The surface covered by this nanobody (VHH) lay on a PilZ domain-containing protein from unclassified Acidobacteriota. It consisted mainly of two helical segments near the C-terminus and the short loop between them, with a neighbouring patch from the middle of the chain. All structures and binding effects described here were computed, and none was measured.

Target sequence: MKINSIVIVNLLAPKQRFFGRLQDISTAGVTVRGIDLDAFEDWIENIQGHEESGVQPTTIFFPLHRVEKIILDEGIGAIPSLSNTFLTKVGCSVEDYLE

Starting binder sequence: QVQLVETGGGLVQPGGSLRLSCTASGFTDRYIFSNWVRQAPGKGLEWLSGIGHQGATIYYADSVKGRFTISRDNAKNTLYLQMNSLQPDDTAVYFCAKIPRPSSPSIGNVGAMDYWGQGTQVTVSS

Residues are numbered sequentially along each chain, not by an antibody scheme. In the starting model, the binder's CDR2 gathered around target D96, CDR1 lay against target C92 and Y97, and CDR3 reached both target L87 to C92 and the patch from N46 to G49. Each design added a mutation to the best design so far, called the reference, and was ranked against it.

## Design 1: H53P

The predicted interaction with the target benefited from H53P. In CDR2, H53 had made a backbone hydrogen bond to target D96. Proline gave up that bond and rested against target D96 and Y97, while binder Y31 gained a hydrogen bond to target N46 and binder P102 drew away from target C92. The compact ring may have fitted this surface better or stiffened the loop. H53P was carried forward.

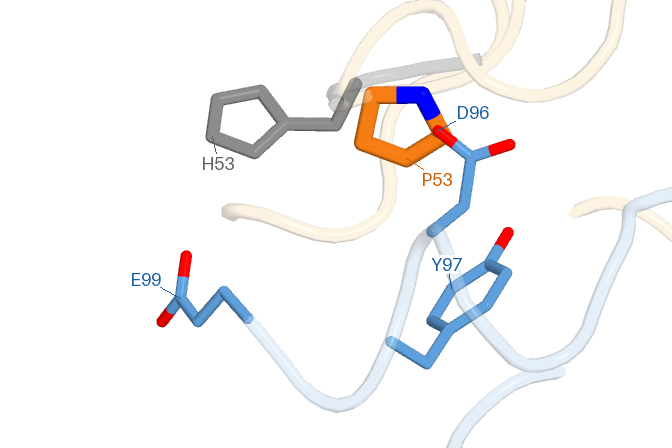
H53P beside target D96, Y97 and E99, with the old side chain in gray, the new one in orange and target residues in blue. These views use one predicted model apiece and draw its polar contacts as dashes; the text follows the consensus of the predictions, so the two can differ.

## Design 2: A56F

A56F was a probable improvement in modelled binding. Like alanine, phenylalanine at this CDR2 position lay against target E95 and D96 and hydrogen-bonded to D96 through its backbone. The broad ring plausibly covered more of the helix, outweighing the loss of hydrogen bonds from binder Y31 to target N46 and Y97. The reference now carried H53P and A56F.

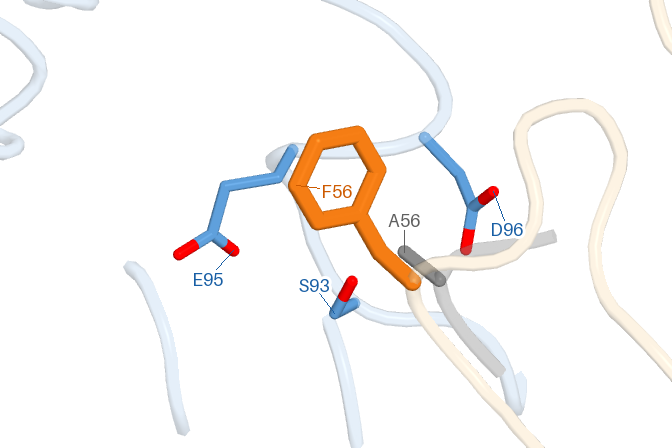
A56F with target S93, E95 and D96.

## Design 3: F56L

The interaction made by the F56L variant was predicted to lose a great deal of strength against the reference. Leucine kept the same contacts with target E95 and D96. Elsewhere, binder S103 lost its backbone bond with target V90, and binder R30 gained a hydrogen bond to target Q56. A branched side chain may have fitted less well than a flat ring, although the local contacts did not explain so large a drop. F56 stayed.

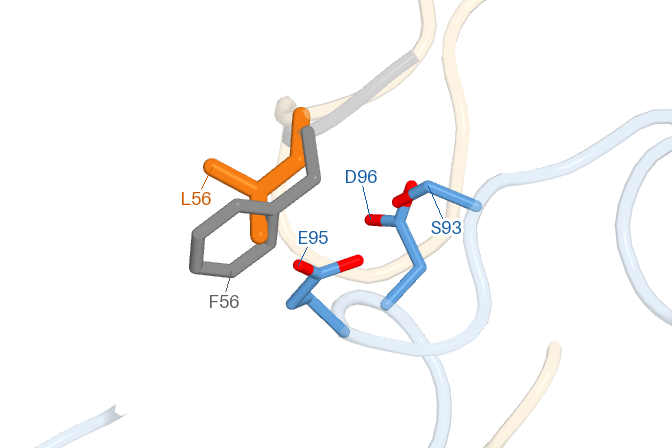
F56L with target S93, E95 and D96.

## Design 4: Y31F

Compared with the reference, the binder carrying Y31F showed a loss of predicted affinity. The CDR1 ring still lay against target Y97 and now also met I47, while binder S103 lost contact with target Q48. The mutation removed only a hydroxyl, which suggests that a polar tip suited this site. Y31 had bonded to target N46 in design 1, though not in the current reference. Tyrosine was retained.

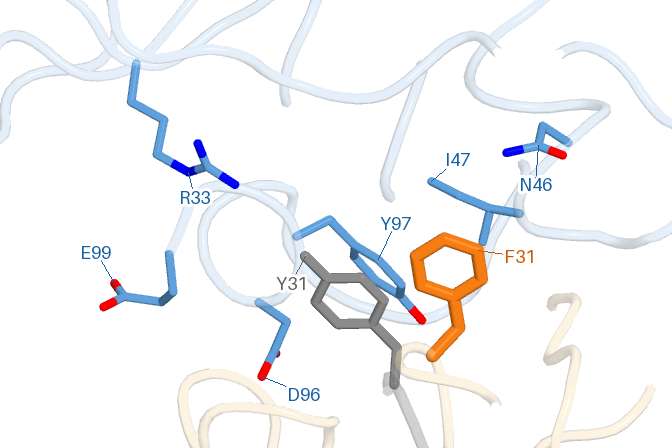
Y31F among target residues including N46, I47 and Y97.

## Design 5: F56K

The modelled interaction with the target suffered under F56K. Lysine preserved the contacts with target E95 and D96 and added a salt bridge to target E99. Exposed salt bridges often yield little, because both charges are already well hydrated, and this one apparently could not make up for the aromatic ring. The reference kept F56.

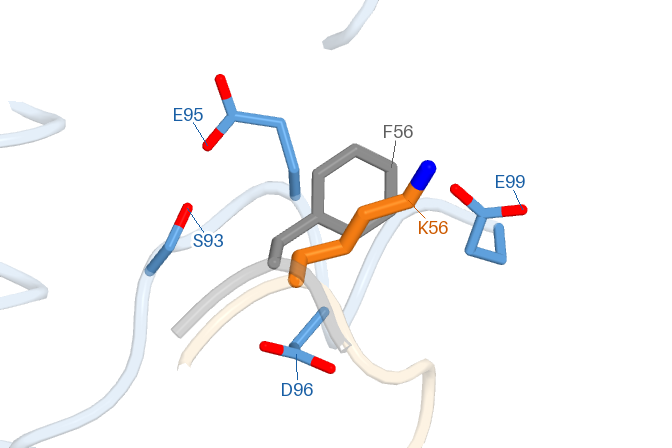
F56K with target S93, E95, D96 and E99.

## Design 6: R30K

R30K was a probable wash for predicted binding. In CDR1, arginine had formed a salt bridge with target E99 while sitting near the like charge of target R33. Lysine lost the bridge and remained near that charge, and binder Y31 picked up contact with target D96. The bridge therefore seemed to be worth little. The mutation was not adopted.

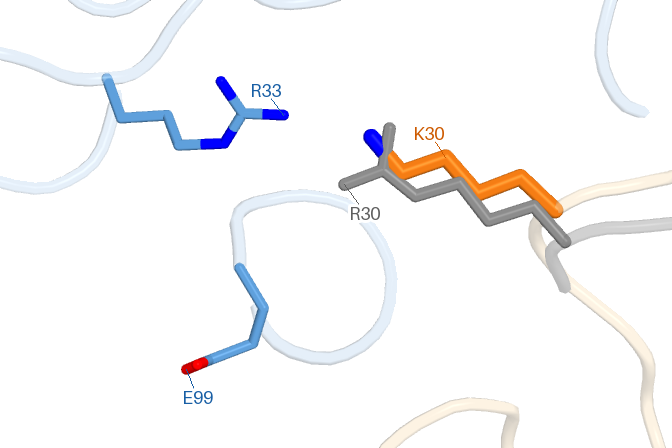
R30K with target R33 and E99.

## Design 7: F33K

The F33K variant was computed to bind far more weakly than the reference. Lysine kept this CDR1 position's contact with target C92 and added a hydrogen bond to the backbone of target V90. However, binder S103 lost its hold on target Q48 and V90, and binder S104 its bond to target T88. Replacing a nonpolar ring with a charge probably carried a desolvation cost and unsettled CDR3. F33 stayed.

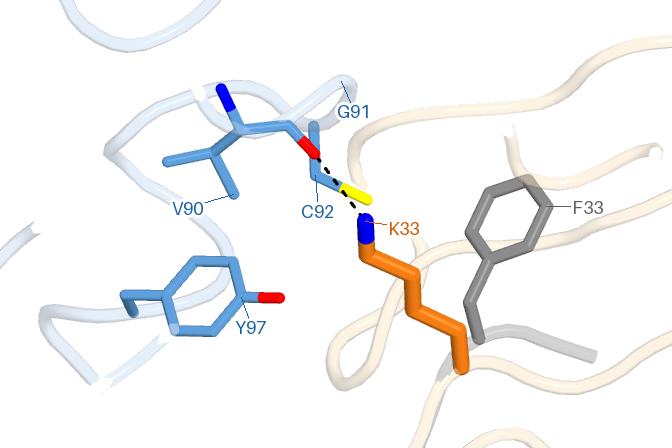
F33K with target V90, G91, C92 and Y97.

## Design 8: P102E

Relative to the reference, the binder carrying P102E showed a large loss of predicted affinity. This CDR3 proline had only grazed target Q48, V90, C92 and Y97, and glutamate made similarly faint contact. Binder R101 lost its bond to target N46, binder S103 left target Q48, and binder P53 left target Y97. Binder D29 also came near the like charge of target E52. A carboxylate may have been poorly accommodated in these largely nonpolar surroundings. It was not kept.

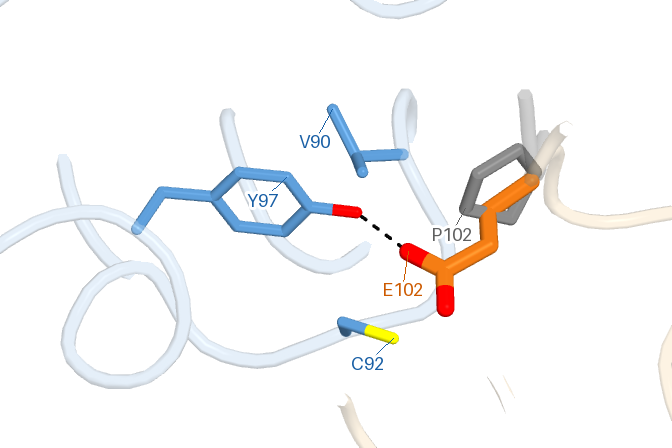
P102E with target V90, C92 and Y97.

## Design 9: Y59F

The predicted interaction suffered badly with Y59F. In CDR2, Y59 had hydrogen-bonded to the backbone of target G91, whereas phenylalanine, lacking the hydroxyl, scarcely reached that residue. The backbone bond between binder S103 and target V90 also disappeared. The hydroxyl thus appeared to be an important anchor on the target loop, and Y59 was retained.

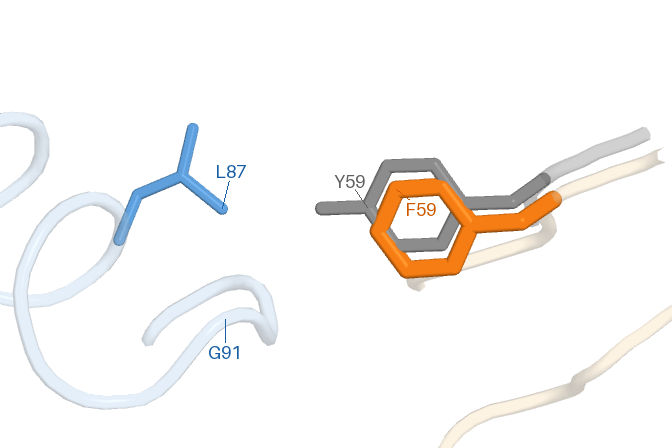
Y59F with target L87 and G91.

## Design 10: I107V

I107V was a probable impairment to modelled binding. Both side chains at this CDR3 position touched target G91, and no other contact changed. Glycine leaves the backbone open to close approach, so valine, shorter by one carbon, may have filled the space less snugly. The reference kept I107.

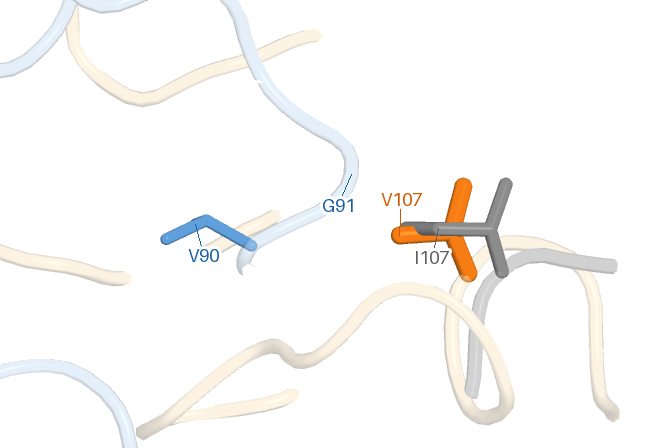
I107V with target V90 and G91.

## Design 11: I32A

The interaction made by the I32A variant gained predicted strength over the reference. Neither residue at this CDR1 position made lasting contact with the target, but the neighbours responded. Binder R30 gained a hydrogen bond to target Q56, and binder Y31 bonded to target N46 and, through its backbone, to target Y97. The smaller side chain probably let the loop settle more favorably. I32A joined H53P and A56F in the reference.

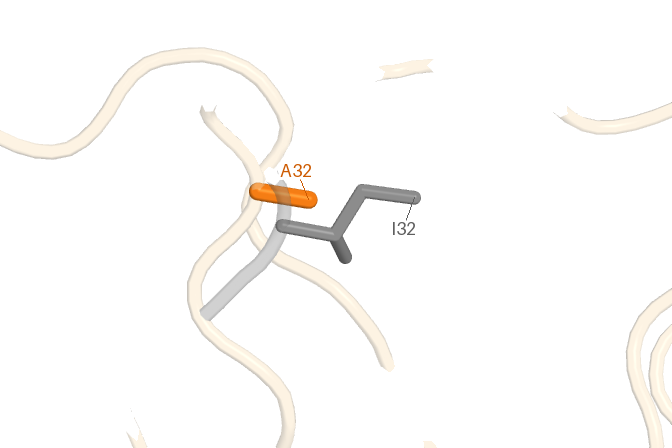
I32A, with no target residue near enough to be drawn.

## Design 12: R30K

Compared with the new reference, the binder carrying R30K showed essentially no change in predicted affinity. Arginine now hydrogen-bonded to target Q56, and lysine did the same. As in design 6, either long, basic side chain seemed adequate. R30 was left in place.

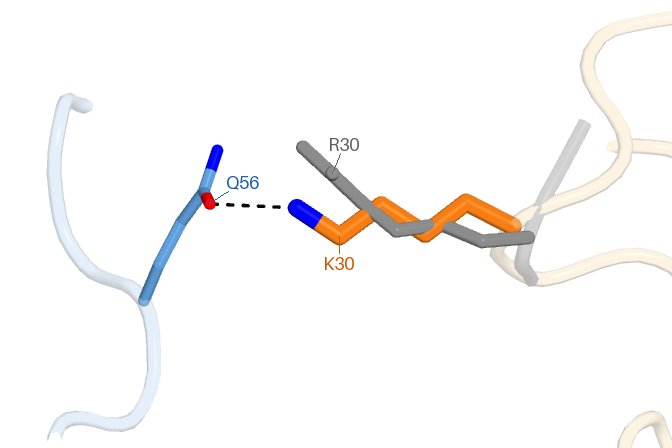
R30K with target Q56.

## Design 13: G52L

The computed interaction suffered severely with G52L. In CDR2, glycine had only brushed target D96. The leucine variant could not be placed reliably on the target, so its contacts were unknown. A likely explanation is that there was no room for a bulky side chain where CDR2 approached the target. G52 stayed.

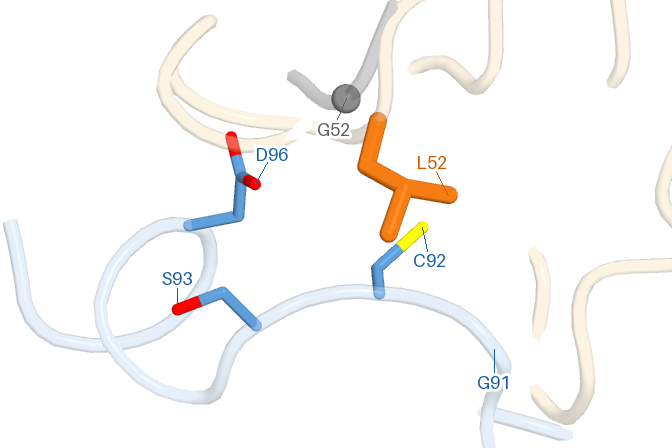
G52L laid onto the earlier design's pose, with target G91, C92, S93 and D96.

## Design 14: R101K

R101K was a probable setback for predicted binding. This CDR3 arginine had lain along target I47, Q48 and G49 and hydrogen-bonded to the backbone of N46. Lysine kept only the Q48 and G49 contacts, and binder Y31 also lost its bond to target N46. Since the charge was conserved, the reach and hydrogen-bonding geometry of arginine were the likelier assets. R101 was retained.

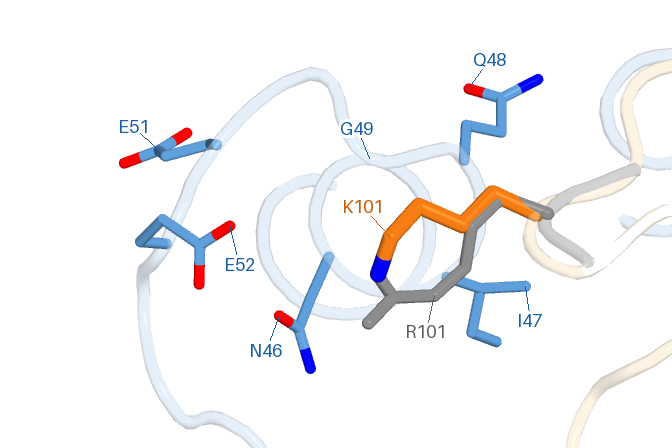
R101K with target N46 to G49, E51 and E52.

## Design 15: P102L

The P102L variant was predicted to keep about the binding strength of the reference. Where proline had made only glancing contact, leucine settled against target V90, G91 and C92, and binder S103 gained a hydrogen bond to target Q48. In exchange, binder R30 lost its bond to target Q56, and binder Y31 its contacts with target N46 and I47. Gains in CDR3 may have cancelled losses in CDR1. The reference was unchanged.

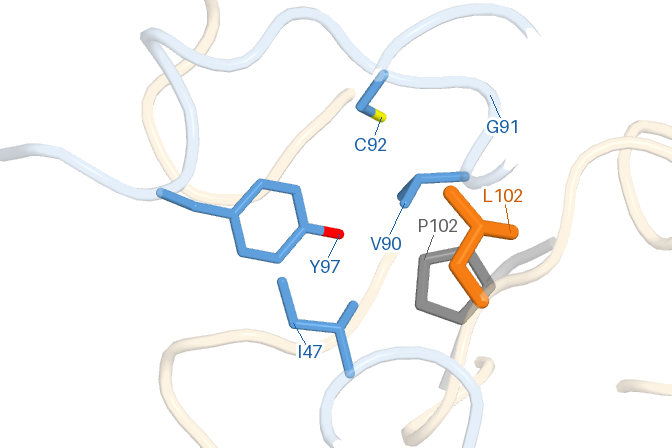
P102L with target I47, V90, G91, C92 and Y97.

## Design 16: R101Q

Against the reference, the binder carrying R101Q showed a loss of computed affinity. Like lysine, glutamine touched target Q48 and G49 but missed I47 and the backbone of N46. Binder S103 also lost contact with target Q48. The shared shortfall of a charged and a neutral replacement again pointed to arginine's length and guanidinium group. R101 stayed.

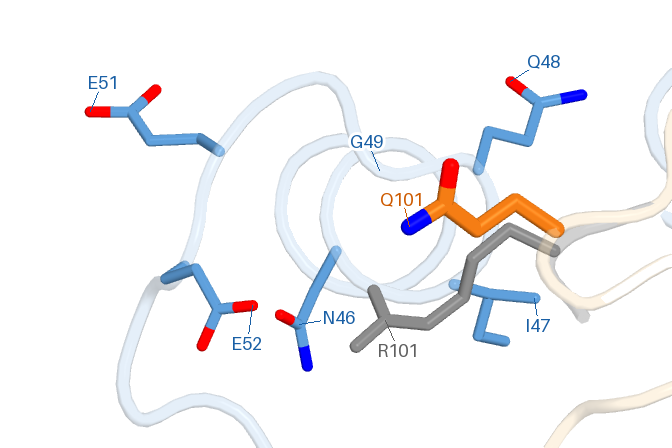
R101Q with target N46 to G49, E51 and E52.

## Design 17: T57R

The predicted interaction suffered greatly with T57R. In CDR2, threonine had sat against target C92, bonded to the backbone of S93, and engaged D96 through both side chain and backbone. The arginine variant gave no trustworthy bound arrangement. Although its charge complemented the aspartate, arginine was probably too large to replace a small, closely fitted hydrogen-bonding residue. It was not kept.

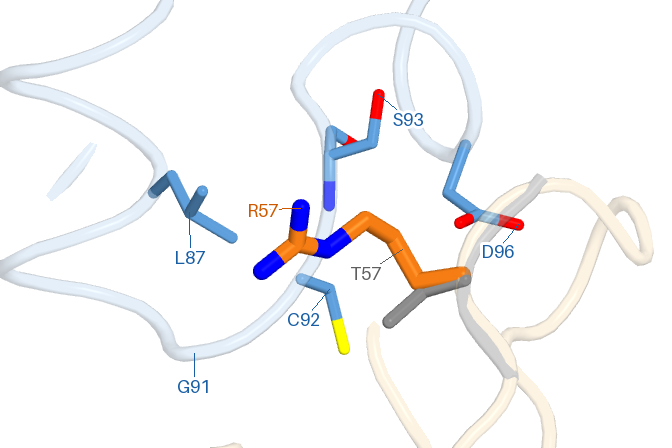
T57R laid onto the earlier design's pose, with target L87, G91, C92, S93 and D96.

## Design 18: P53R

P53R was a probable major impairment to modelled binding. Arginine maintained contact with target D96 and Y97 and added a hydrogen bond to the D96 backbone, and binder P102 moved against target C92. Meanwhile, binder R30 parted from target Q56, and binder Y31 from target N46 and I47. As histidine had also ranked below proline, a compact, rigid residue seemed to suit this position. P53 was retained.

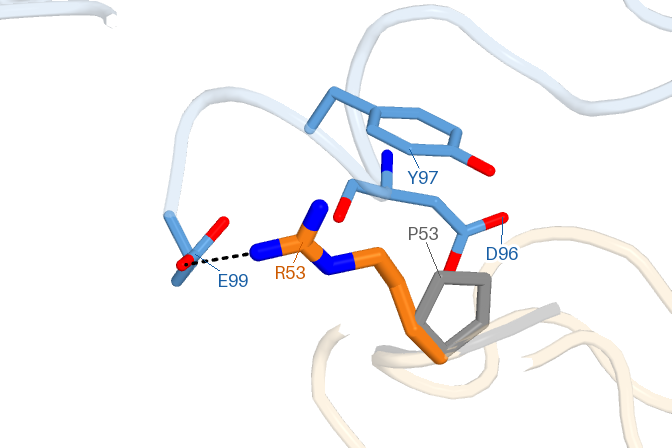
P53R with target D96, Y97 and E99.

## Design 19: S104A

The S104A variant was expected to bind about as strongly as the reference. Alanine lost this CDR3 serine's hydrogen bond to the backbone of target T88 but kept the main-chain bonds with K89 and V90. The position therefore seemed to contribute chiefly through its backbone. The mutation was not carried forward.

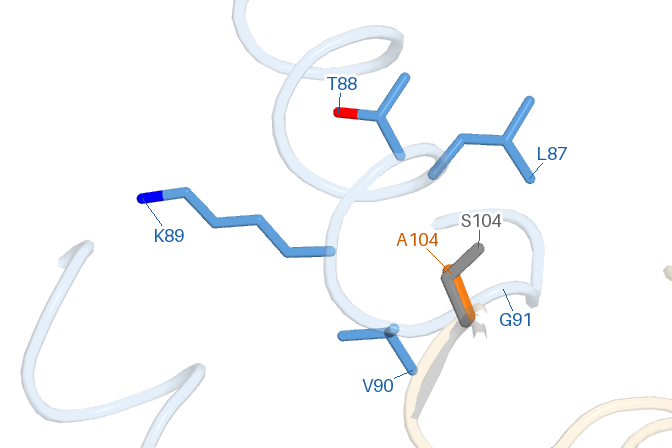
S104A with target L87 to G91.

## The best design

Design 11, carrying I32A, H53P and A56F, ranked best overall. Its predicted binding was far better than that of the starting design, and its interface was modelled with confidence.

Final binder sequence: QVQLVETGGGLVQPGGSLRLSCTASGFTDRYAFSNWVRQAPGKGLEWLSGIGPQGFTIYYADSVKGRFTISRDNAKNTLYLQMNSLQPDDTAVYFCAKIPRPSSPSIGNVGAMDYWGQGTQVTVSS

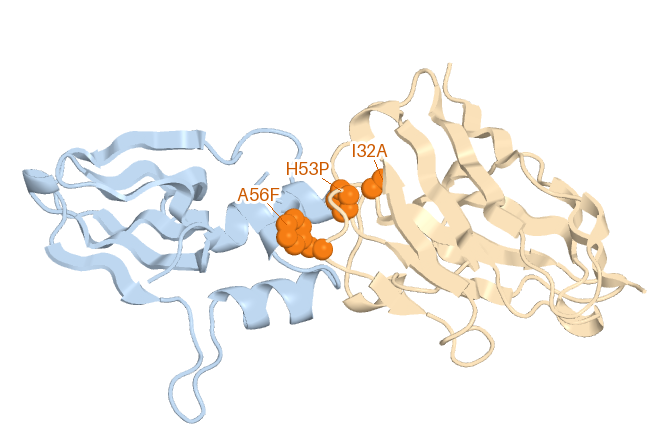
The whole final complex, with the target in pale blue, the binder in pale orange and the side chains that differ from the start as orange spheres.

## What the target wants

The predictions favored a closely fitted CDR2 around target D96 and the preceding loop. On the binder, that meant glycine at 52, proline at 53, an aromatic ring at 56, threonine at 57 and a tyrosine hydroxyl at 59, with the backbone from 54 to 57 bonding to the aspartate. In CDR1, they favored tyrosine at 31, phenylalanine at 33 against target C92, and a small residue between them, even though it made no steady contact. In CDR3, they preferred arginine at 101 to reach target N46 and isoleucine at 107 over target G91, while the backbone of binder 103 and 104 paired with the target helix end at K89 and V90.

The binder tolerated lysine at 30, leucine at 102 and alanine at 104 without predicted gain. The predictions argued against bulk at 52 or 57, arginine at 53, lysine at 33, glutamate at 102, and losing the ring at 56. Even conservative changes fared worse when they removed a hydroxyl at 31 or 59 or shortened 101 or 107. An added salt bridge or hydrogen bond did not compensate for displacing a side chain that already appeared to fit.